User: What is the target, and where does the binder sit on it?

Model: The target is a host attachment protein from Gammaproteobacteria, possibly a single domain of it. The site spans a helix and a neighboring strand.

User: Here are the sequences of the target and an 81-residue minibinder.

Target: MNSAESLSQKSYWVVVADESRAIVYTRDTKRSSLSELFELENPVARQKTSSQISDRGGRSFDSHGQGRHTMTREKTDPKKHAAVAFAKEIAGKIAAAKHAGSCRDYSLVAAPRFLGVLRDALETAGHADALQTIDKDMVGQDTTAIETLLNKS

Starting binder: SMIEELERLIEEMKRAGEEGDYEKLLEKYREAEALLDEMVRNGLRDEAERIVRRYMREFKNMFVADFLFVLLMKLRQARNQ

A model of the two together, with the target as the first chain:
Amino acid sequence: MNSAESLSQKSYWVVVADESRAIVYTRDTKRSSLSELFELENPVARQKTSSQISDRGGRSFDSHGQGRHTMTREKTDPKKHAAVAFAKEIAGKIAAAKHAGSCRDYSLVAAPRFLGVLRDALETAGHADALQTIDKDMVGQDTTAIETLLNKS
Amino acid sequence: SMIEELERLIEEMKRAGEEGDYEKLLEKYREAEALLDEMVRNGLRDEAERIVRRYMREFKNMFVADFLFVLLMKLRQARNQ
């Protein structure tokens, strides 16, 4: 009976995310300690403006006179597209885990601007409401700080 | 063998996902989960993990890949026990 708990046991997932990273933790109860399960990185965010730093670096002759034509990123809005794709990746894993029975319920702790995109992706995937939703960017924070925030309910 | 059975179940999950047969995918997933439990108990956890990782890479961007990811996470958690 309890011998099967290692692979069939459900846990609570806590997704801590911003547009660049998501760290998914698990806990055995709604108040137990968080253990990191996995981390995802947005590949476009990793590339960031490193290739655009030359635009900012001012080494070129144009740093003083030539405009920031590479600012066309705003016109194409590539960061918005990347954030949506990243949110869909996170949502897919949550959805699979919920359907497979390994994720009992999940909570979202995410930067305000990313939280909406993430919730939209989860709703599109047809999966249940989050147990808790907190609009704070806690990526990289100690798990104790995240636990304190979650446990204030 | 357990290895051959695991691979067959994973292929069935892939096929069910391609056909949009969500219920069949979950049925095969649960069979694979039970087999992985057995493989872990028989000292084949590392072998099972290698197989799941290989199929996850092979089926990258397919619907089934997220379910294989969930199995991988369970296998990694079993390693810590």
């Amino acid at each position: 009976m309890n011998s099967a708990e290692s692979l069939s046991q459900k846990s609570y997932w806590v997704v801590v995310a911003d547009e660049s990273r998501a760290i998914v933790y698990t806990r055995d109860t709604k108040r137990s300690s968080l253990s990191e399960l996995f981390e995802l990185e947005n590949p476009v965010a990793r590339q960031k403006t490193s290739s655009q730093i030359s635009d900012r670096g001012g080494r070129s002759f144009d740093s003083h006179g030539q405009g920031r034509h590479t600012m066309t990123r705003e016109k194409t809005d590539p960061k918005k597209h990347a954030a949506v794709a990243f949110a869909k990746e996170i949502a897919g894993k949550i959805a699979a885990a919920k359907h497979a029975g390994s994720c009992r319920d999940y909570s979202l702790v995410a930067a305000p601007r990313f939280l909406g995109v993430l919730r939209d992706a989860l709703e599109t995937a047809g999966h249940a409401d989050a147990l808790q939703t907190i609009d704070k960017d806690m990526v990289g924070q100690d798990t104790t700080a995240i636990e304190t925030l979650l446990n204030k309910s | 063998s357990m290895i051959e059975e695991l691979e067959r179940l994973i292929e069935e999950m892939k096929r069910a996902g391609e056909e949009g047969d969500y219920e069949k995918l979950l049925e095969k997933y649960r069979e694979a989960e039970a087999l992985l439990d057995e493989m872990v108990r028989n000292g084949l956890r590392d072998e099972a993990e290698r197989i799941v990782r290989r199929y996850m890479r092979e089926f990258k961007n397919m619907f089934v890949a997220d379910f294989l990811f969930v199995l991988l996470m369970k296998l990694r958690q079993a390693r810590n026990q």

Which residues meet?

Model: Binder helix 4 runs across the site. Its Asp66, Phe67, Phe69 and Val70 cover the target helix from Gly92 to His99, while Phe69, Met73 and Gln77 reach Leu37 and Phe38 on the target strand. From binder helix 2, Leu26 and Tyr29 meet target His99 and Ala100. All structures and outcomes here are model predictions, untested by experiment.

User: Each variant edits the parent sequence, meaning the best binder so far. What does Arg45→Leu/Met73→Ile do?

Model: Arg45, in binder helix 3, has no lasting target contact, while Met73 rests on target Leu37 and Phe38. The variant is predicted to strengthen binding greatly and becomes the parent sequence. Ile73 keeps the same partners, and Leu45 stays off the target. A stiffer, branched side chain may suit this hydrophobic patch, though either edit could be responsible.

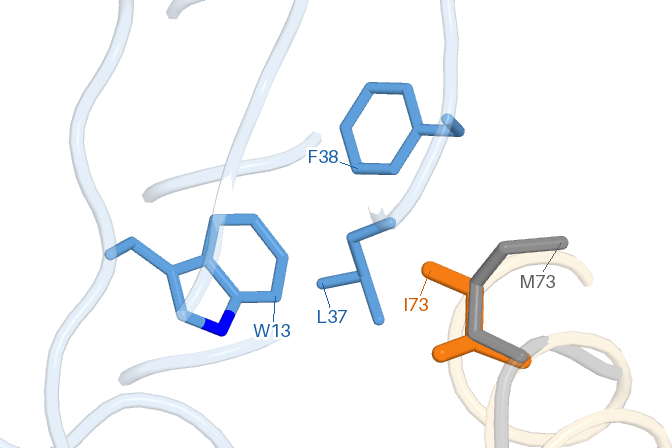
Met73→Ile beside target Trp13, Leu37 and Phe38, with the old side chain gray, the new one orange and target residues blue. Only one of the repeated predictions is pictured each time, with dashes for its possible hydrogen bonds; the discussion ignores those that don't recur across predictions.

User: Binder Asp37, in helix 2, touches target Leu7, and Asp66 lies against target Gly92 and Lys93, forming a salt bridge with the lysine. What about Asp37→Glu/Asp66→Tyr?

Model: It ranks far worse, and the parent sequence stands. No reliable binding arrangement emerges. Tyrosine cannot supply the charge that pairs with Lys93, a plausible cost, although the longer Glu37 may also interfere.

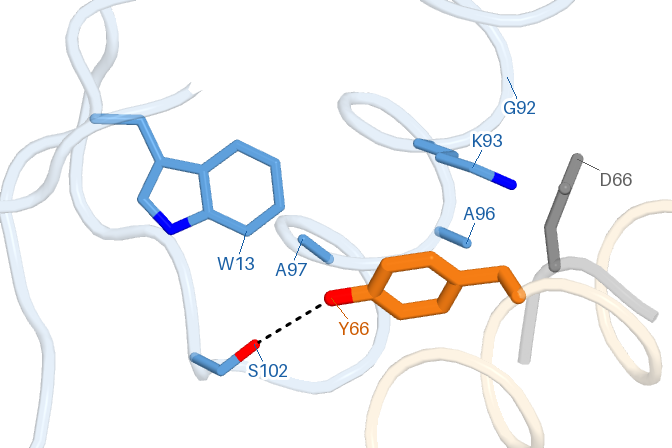
Asp66→Tyr with target residues including Gly92, Lys93 and Ala96.

User: And Arg30→Gln/Phe69→Arg?

Model: Binder Arg30 hydrogen-bonds to the backbone of target Ala100, and Phe69 sits against target Phe38 and Lys93. The pair is computed to be highly unfavorable. The binder docks differently, with Gln30 grazing target His99 and Arg69 hydrogen-bonding to the backbone of target Gln9. Replacing an aromatic ring with a charge probably spoils the original hydrophobic fit.

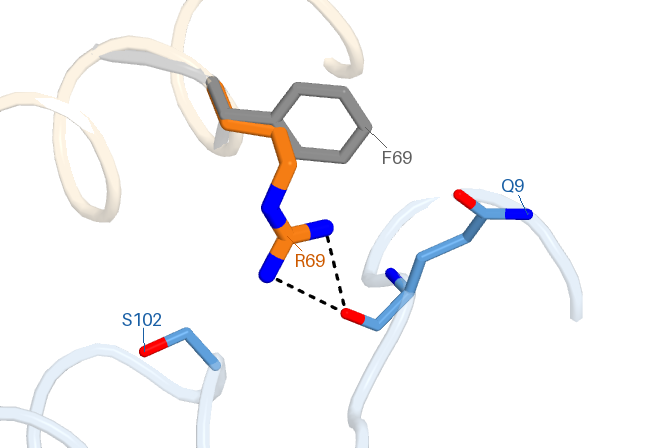
Phe69→Arg near target Gln9 and Ser102, with the old binder overlaid on the new placement.

User: Suppose the edits are Arg30→Pro/Gln81→Met. The binder's terminal Gln81 only brushes target Glu5.

Model: This variant underperforms in silico. Neither new residue holds a target contact. The hydrogen bond from Arg30 is gone, and proline may also disturb helix 2.

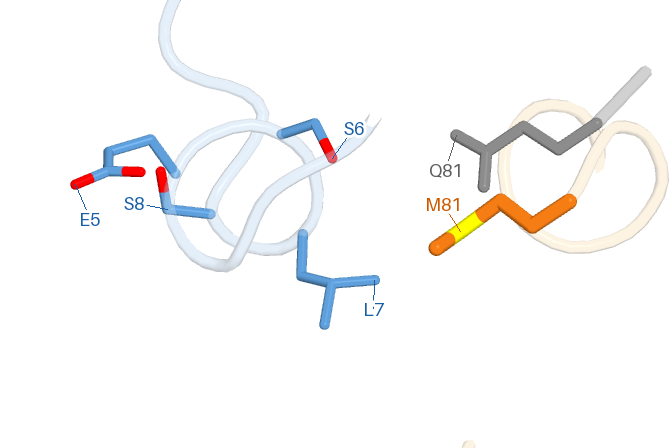
Gln81→Met near target Glu5, Ser6, Leu7 and Ser8.

User: In binder helix 2, Leu26 leans on target His99, and Glu33 skims target Leu7 and Gln9. How does Leu26→Met/Glu33→Phe fare?

Model: It is predicted to weaken binding sharply and is dropped. The complex is too uncertain for contacts to be read. Phenylalanine may be too bulky there, or methionine a looser partner for His99.

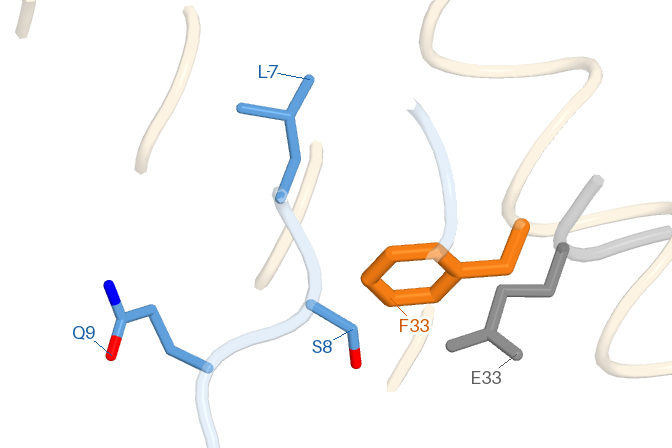
Glu33→Phe beside target Leu7, Ser8 and Gln9.

User: What happens with Ile73→Arg/Leu75→Glu?

Model: Binder Ile73 covers target Leu37 and Phe38, while Leu75 just reaches target Leu7. The variant ranks far worse, with no dependable placement on the target. Both edits exchange hydrocarbon for charge, which is likely costly against the nonpolar strand residues.

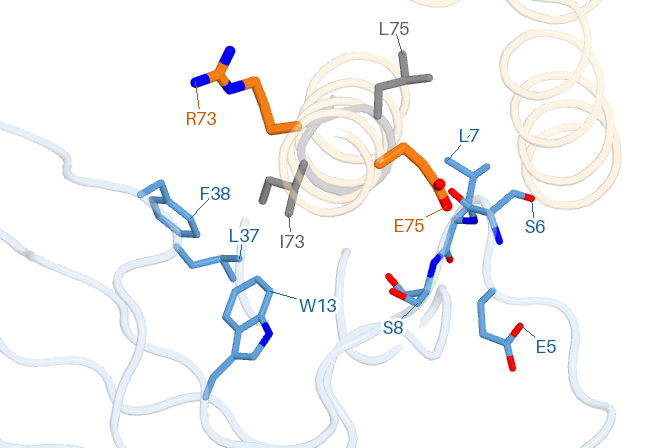
Ile73→Arg/Leu75→Glu overlaid on the parent complex, near target Leu7, Leu37 and Phe38.

User: Binder Ile3, in helix 1, is off the interface, and Phe67 contacts target Ala96 and His99. What does Ile3→Arg/Phe67→Tyr do?

Model: It is predicted to boost binding, and both edits enter the parent sequence. Tyr67 keeps the ring's contacts and adds a hydrogen bond to His99. That bond is a likely reason, though Arg3, still away from the target, could help indirectly.

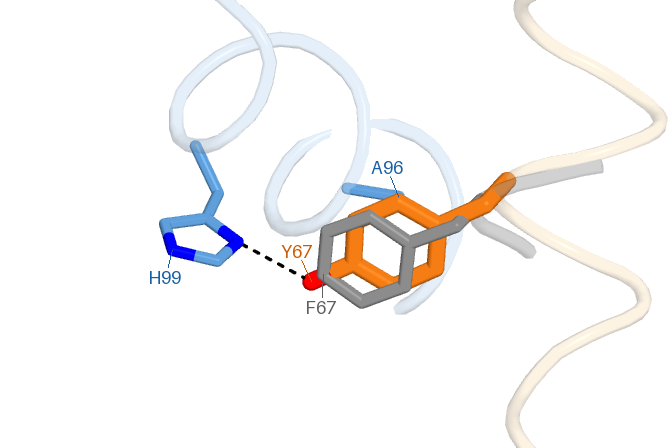
Phe67→Tyr with target Ala96 and His99.

User: How about Gln77→Asp/Gln81→Met?

Model: Binder Gln77 lies along target Leu37, and Gln81 now lightly touches target Ser6. The variant is computed to be unfavorable and is set aside. Neither replacement keeps a steady contact. Shorter, charged aspartate is probably a poor neighbor for leucine, though Met81 also appears in an earlier losing variant.

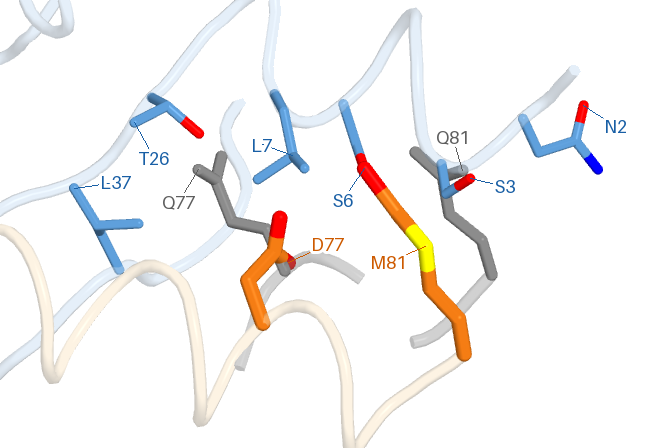
Gln77→Asp/Gln81→Met with target residues including Ser6, Leu7 and Leu37.

User: Binder Arg41, in helix 2, makes no regular target contact, whereas Tyr67 engages target Ala96 and His99. What of Arg41→Val/Tyr67→Leu?

Model: That ranks worse. Val41 stays clear of the target, and Leu67 retains only Ala96. The binder shifts, bringing its Phe63 against target Ala95, Ala96 and His99, which apparently does not make up for the lost ring and hydrogen bond.

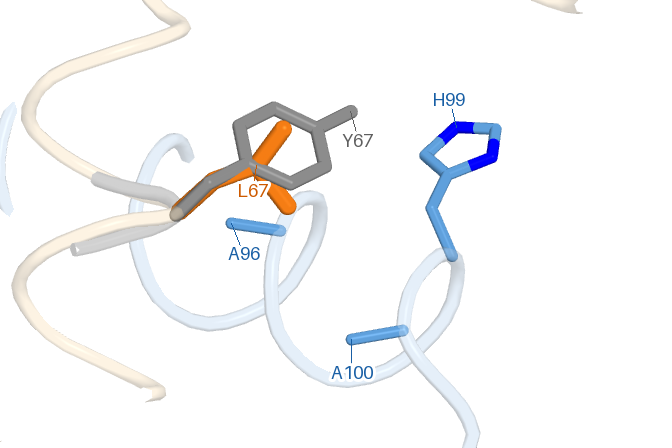
Tyr67→Leu beside target Ala96, His99 and Ala100.

User: And Leu26→Ile/Ile73→Asp, where the old residues meet target His99 and the target's Leu37 and Phe38, respectively?

Model: Binding is predicted to diminish greatly, and no credible complex forms. As with arginine, a charge at binder position 73 probably clashes with its greasy surroundings. The share due to Ile26 is unknown.

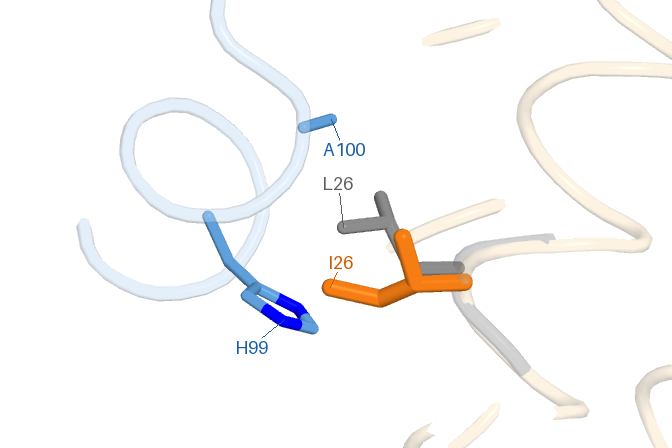
Leu26→Ile overlaid on the parent complex, beside target His99 and Ala100.

User: What does Glu33→Gln/Tyr67→Leu give?

Model: Binder Glu33 grazes target Leu7, and Tyr67 has its contacts with target Ala96 and His99. This variant underperforms by a wide margin in silico. The binder shifts, and Gln33 hydrogen-bonds to the Leu7 backbone, but Leu67 again loses His99. That repeated loss suggests leucine cannot stand in for tyrosine.

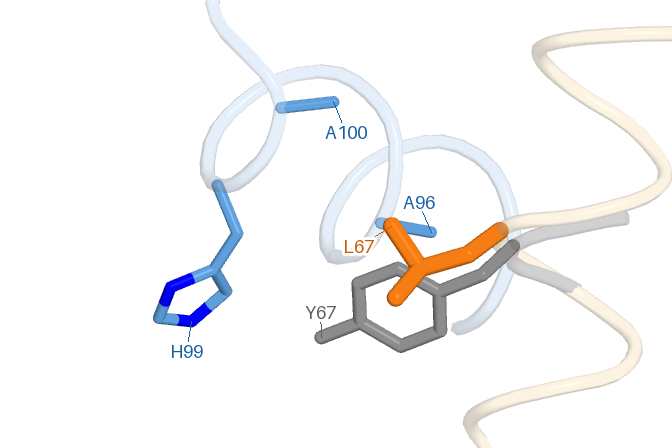
Tyr67→Leu with target Ala96, His99 and Ala100.

User: Binder Asp37 rests against target Leu7, while Leu75 now has no stable target contact. How does Asp37→Asn/Leu75→Lys compare?

Model: It ranks far below the parent sequence, and its placement is unreliable. The contacts do not explain this, although lysine might disrupt packing within the binder.

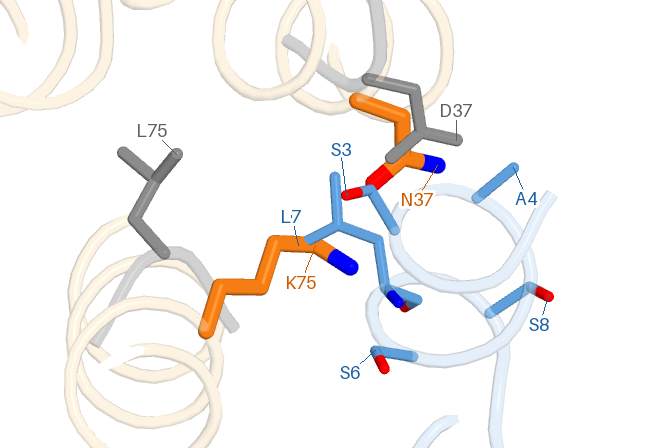
Asp37→Asn/Leu75→Lys overlaid on the parent complex, near target Ser6, Leu7 and Ser8.

User: What about Leu26→Phe/Asp37→Ser, at the binder's contacts with target His99 and Leu7?

Model: The pair is computed to be strongly unfavorable. Phe26 reaches both His99 and Ala100 on the target, while Ser37 scarcely meets Leu7. The thinner Leu7 contact may matter, or the larger ring may fit awkwardly.

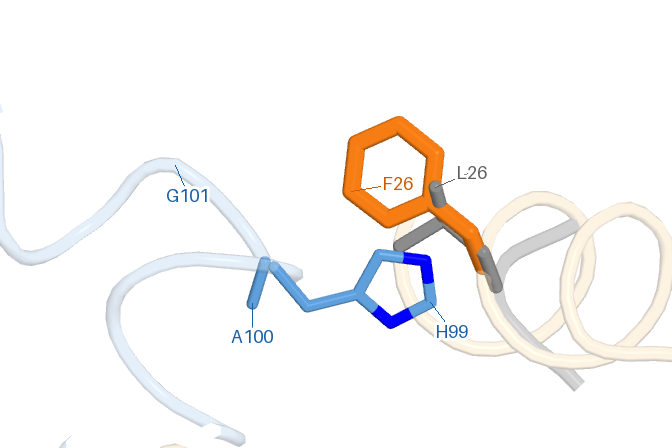
Leu26→Phe beside target His99, Ala100 and Gly101.

User: And Tyr67→Phe/Arg76→Phe?

Model: Binder Tyr67 hydrogen-bonds to target His99, and Arg76 brushes target Leu37 and Phe38. The variant is predicted to weaken binding substantially. Phe67 still touches target Ala96 and His99 but has no hydroxyl for the bond, and Phe76 loses contact. The binder moves, bringing its Tyr22 against His99. This fits a useful role for the Tyr67 hydroxyl, without separating it from the loss of Arg76.

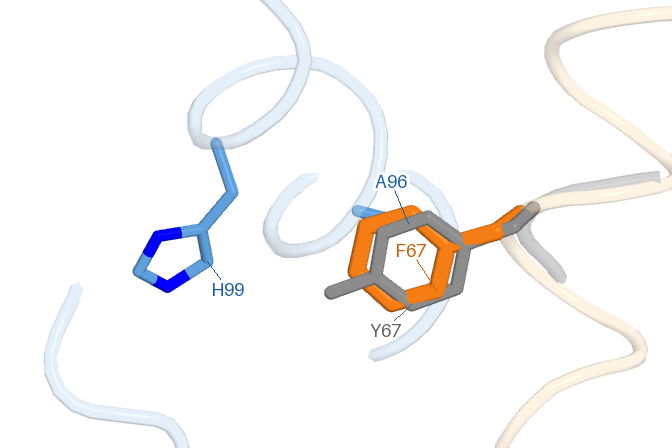
Tyr67→Phe with target Ala96 and His99.

User: Binder Leu75 has no steady partner, and Arg76 sits at the edge of the target strand. What does Leu75→Phe/Arg76→Glu do?

Model: It ranks far worse. The binder shifts, and neither new side chain holds on to the target. Such slight contact changes leave the size of the drop unexplained.

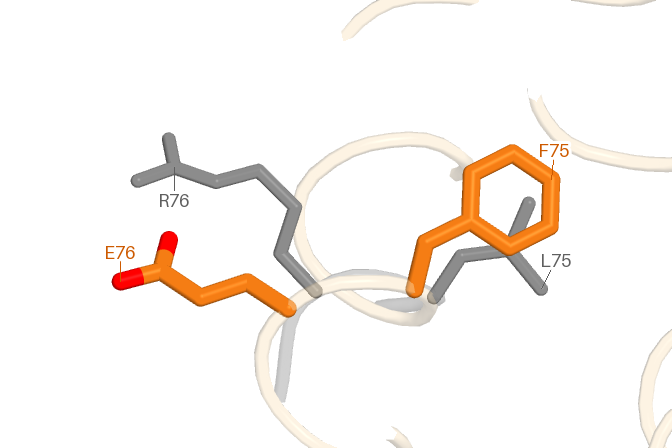
Leu75→Phe/Arg76→Glu, with the old binder overlaid on the new placement and no target residue close enough to draw.

User: How does Tyr67→Asp/Gln77→Val turn out?

Model: Binder Tyr67 covers target Ala96 and His99, and Gln77 meets target Leu37. The edits are predicted to diminish binding severely, leaving no trustworthy arrangement. Aspartate offers neither the ring's surface nor its reach, and valine may contribute by fitting poorly in a helix.

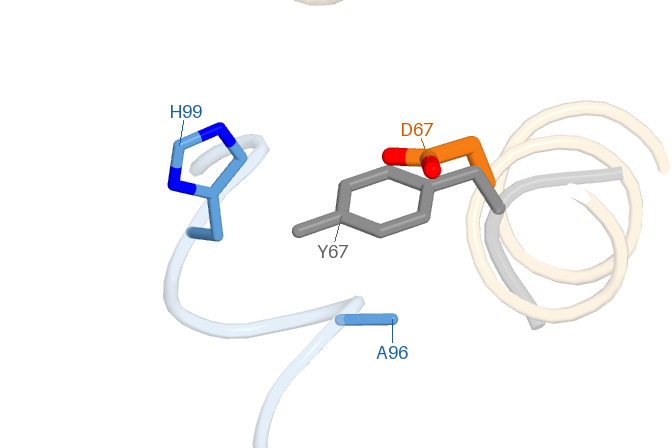
Tyr67→Asp near target Ala96 and His99.

User: Take Leu26→Phe/Gln77→Leu, where the original side chains touch target His99 and Leu37, respectively.

Model: It underperforms in silico. Phe26 again spans target His99 and Ala100, and Leu77 keeps the Leu37 contact, so the contacts give no clear reason. Both variants with Phe26 lose, hinting that extra bulk there does not help.

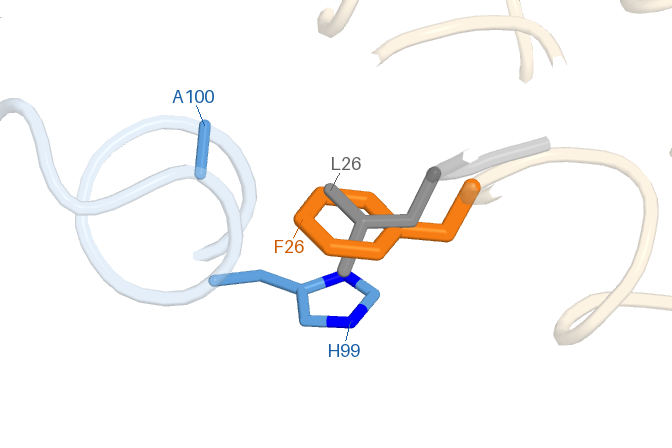
Leu26→Phe with target His99 and Ala100.

User: Binder Tyr29 lies against target Ala100, and Lys74 against target Leu7. What about Tyr29→Val/Lys74→His?

Model: The result is computed to be very unfavorable. Both positions lose their contacts as the binder shifts. Its Leu26 and Val70 now meet target Ala100, and its Ile73 meets target Trp13. Valine is probably too short to replace tyrosine, and the histidine ring may sit poorly beside Leu7.

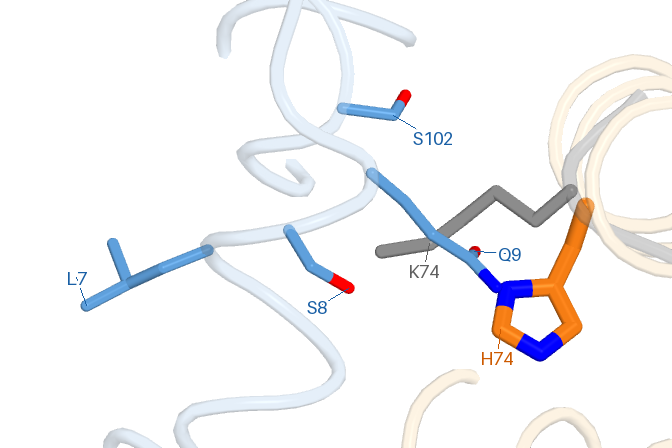
Lys74→His near target Leu7, Ser8, Gln9 and Ser102.

User: What happens with Asp37→Ala/Lys74→Ala?

Model: Both of these binder residues contact target Leu7. The variant outperforms the parent sequence in silico and replaces it. Both alanines keep Leu7, and Ala74 also meets target Ser8. Binder Glu33 and Leu36 now settle against Leu7, with Glu33 hydrogen-bonding to Ser8. Small nonpolar side chains plausibly let this stretch of the target nestle closer, though neither edit is tested alone.

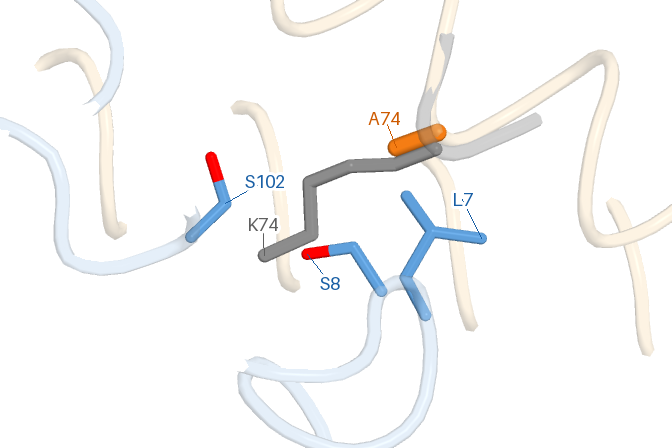
Lys74→Ala beside target Leu7, Ser8 and Ser102.

User: Which design is best overall?

Model: The one carrying Ile3→Arg/Asp37→Ala/Arg45→Leu/Phe67→Tyr/Met73→Ile/Lys74→Ala. It ranks far better than the starting binder, and its interface is predicted with confidence.

Final binder: SMREELERLIEEMKRAGEEGDYEKLLEKYREAEALLAEMVRNGLLDEAERIVRRYMREFKNMFVADYLFVLLIALRQARNQ

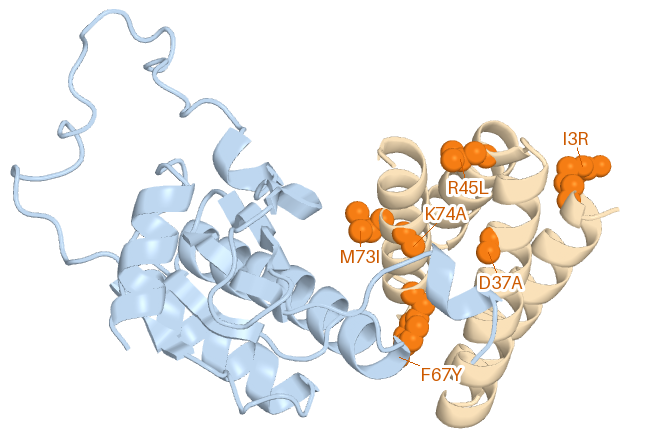
The final complex, with the target pale blue, the binder pale orange and side chains that differ from the start as orange spheres.

User: What does this target want from a binder?

Model: Since every variant pairs two edits, preferences at single positions are inferences. The predictions favor a hydrophobic center on binder helix 4, with aromatic Phe69 against target Phe38, Leu40 and Lys93, compact Val70 against target Ala96 and Ala97, and branched Ile73 against target Leu37 and Phe38.

Around that center, they favor an acidic residue at binder position 66 for target Lys93, and tyrosine at 67 to cover and hydrogen-bond to target His99. Binder Leu26 and Tyr29 hold target His99 and Ala100, and Gln77 lines target Leu37. Near target Leu7 and Ser8, the preference is for alanines at binder positions 37 and 74, supported by Leu36 and the hydrogen-bonding Glu33.

The predictions argue against charge at binder positions 69 and 73, smaller residues at 29 and 67, extra bulk at 26, and polar substitutions at 37. Variants that replace binder Arg30, Leu75 or Arg76 also rank worse, so even residues at the margins are best changed cautiously.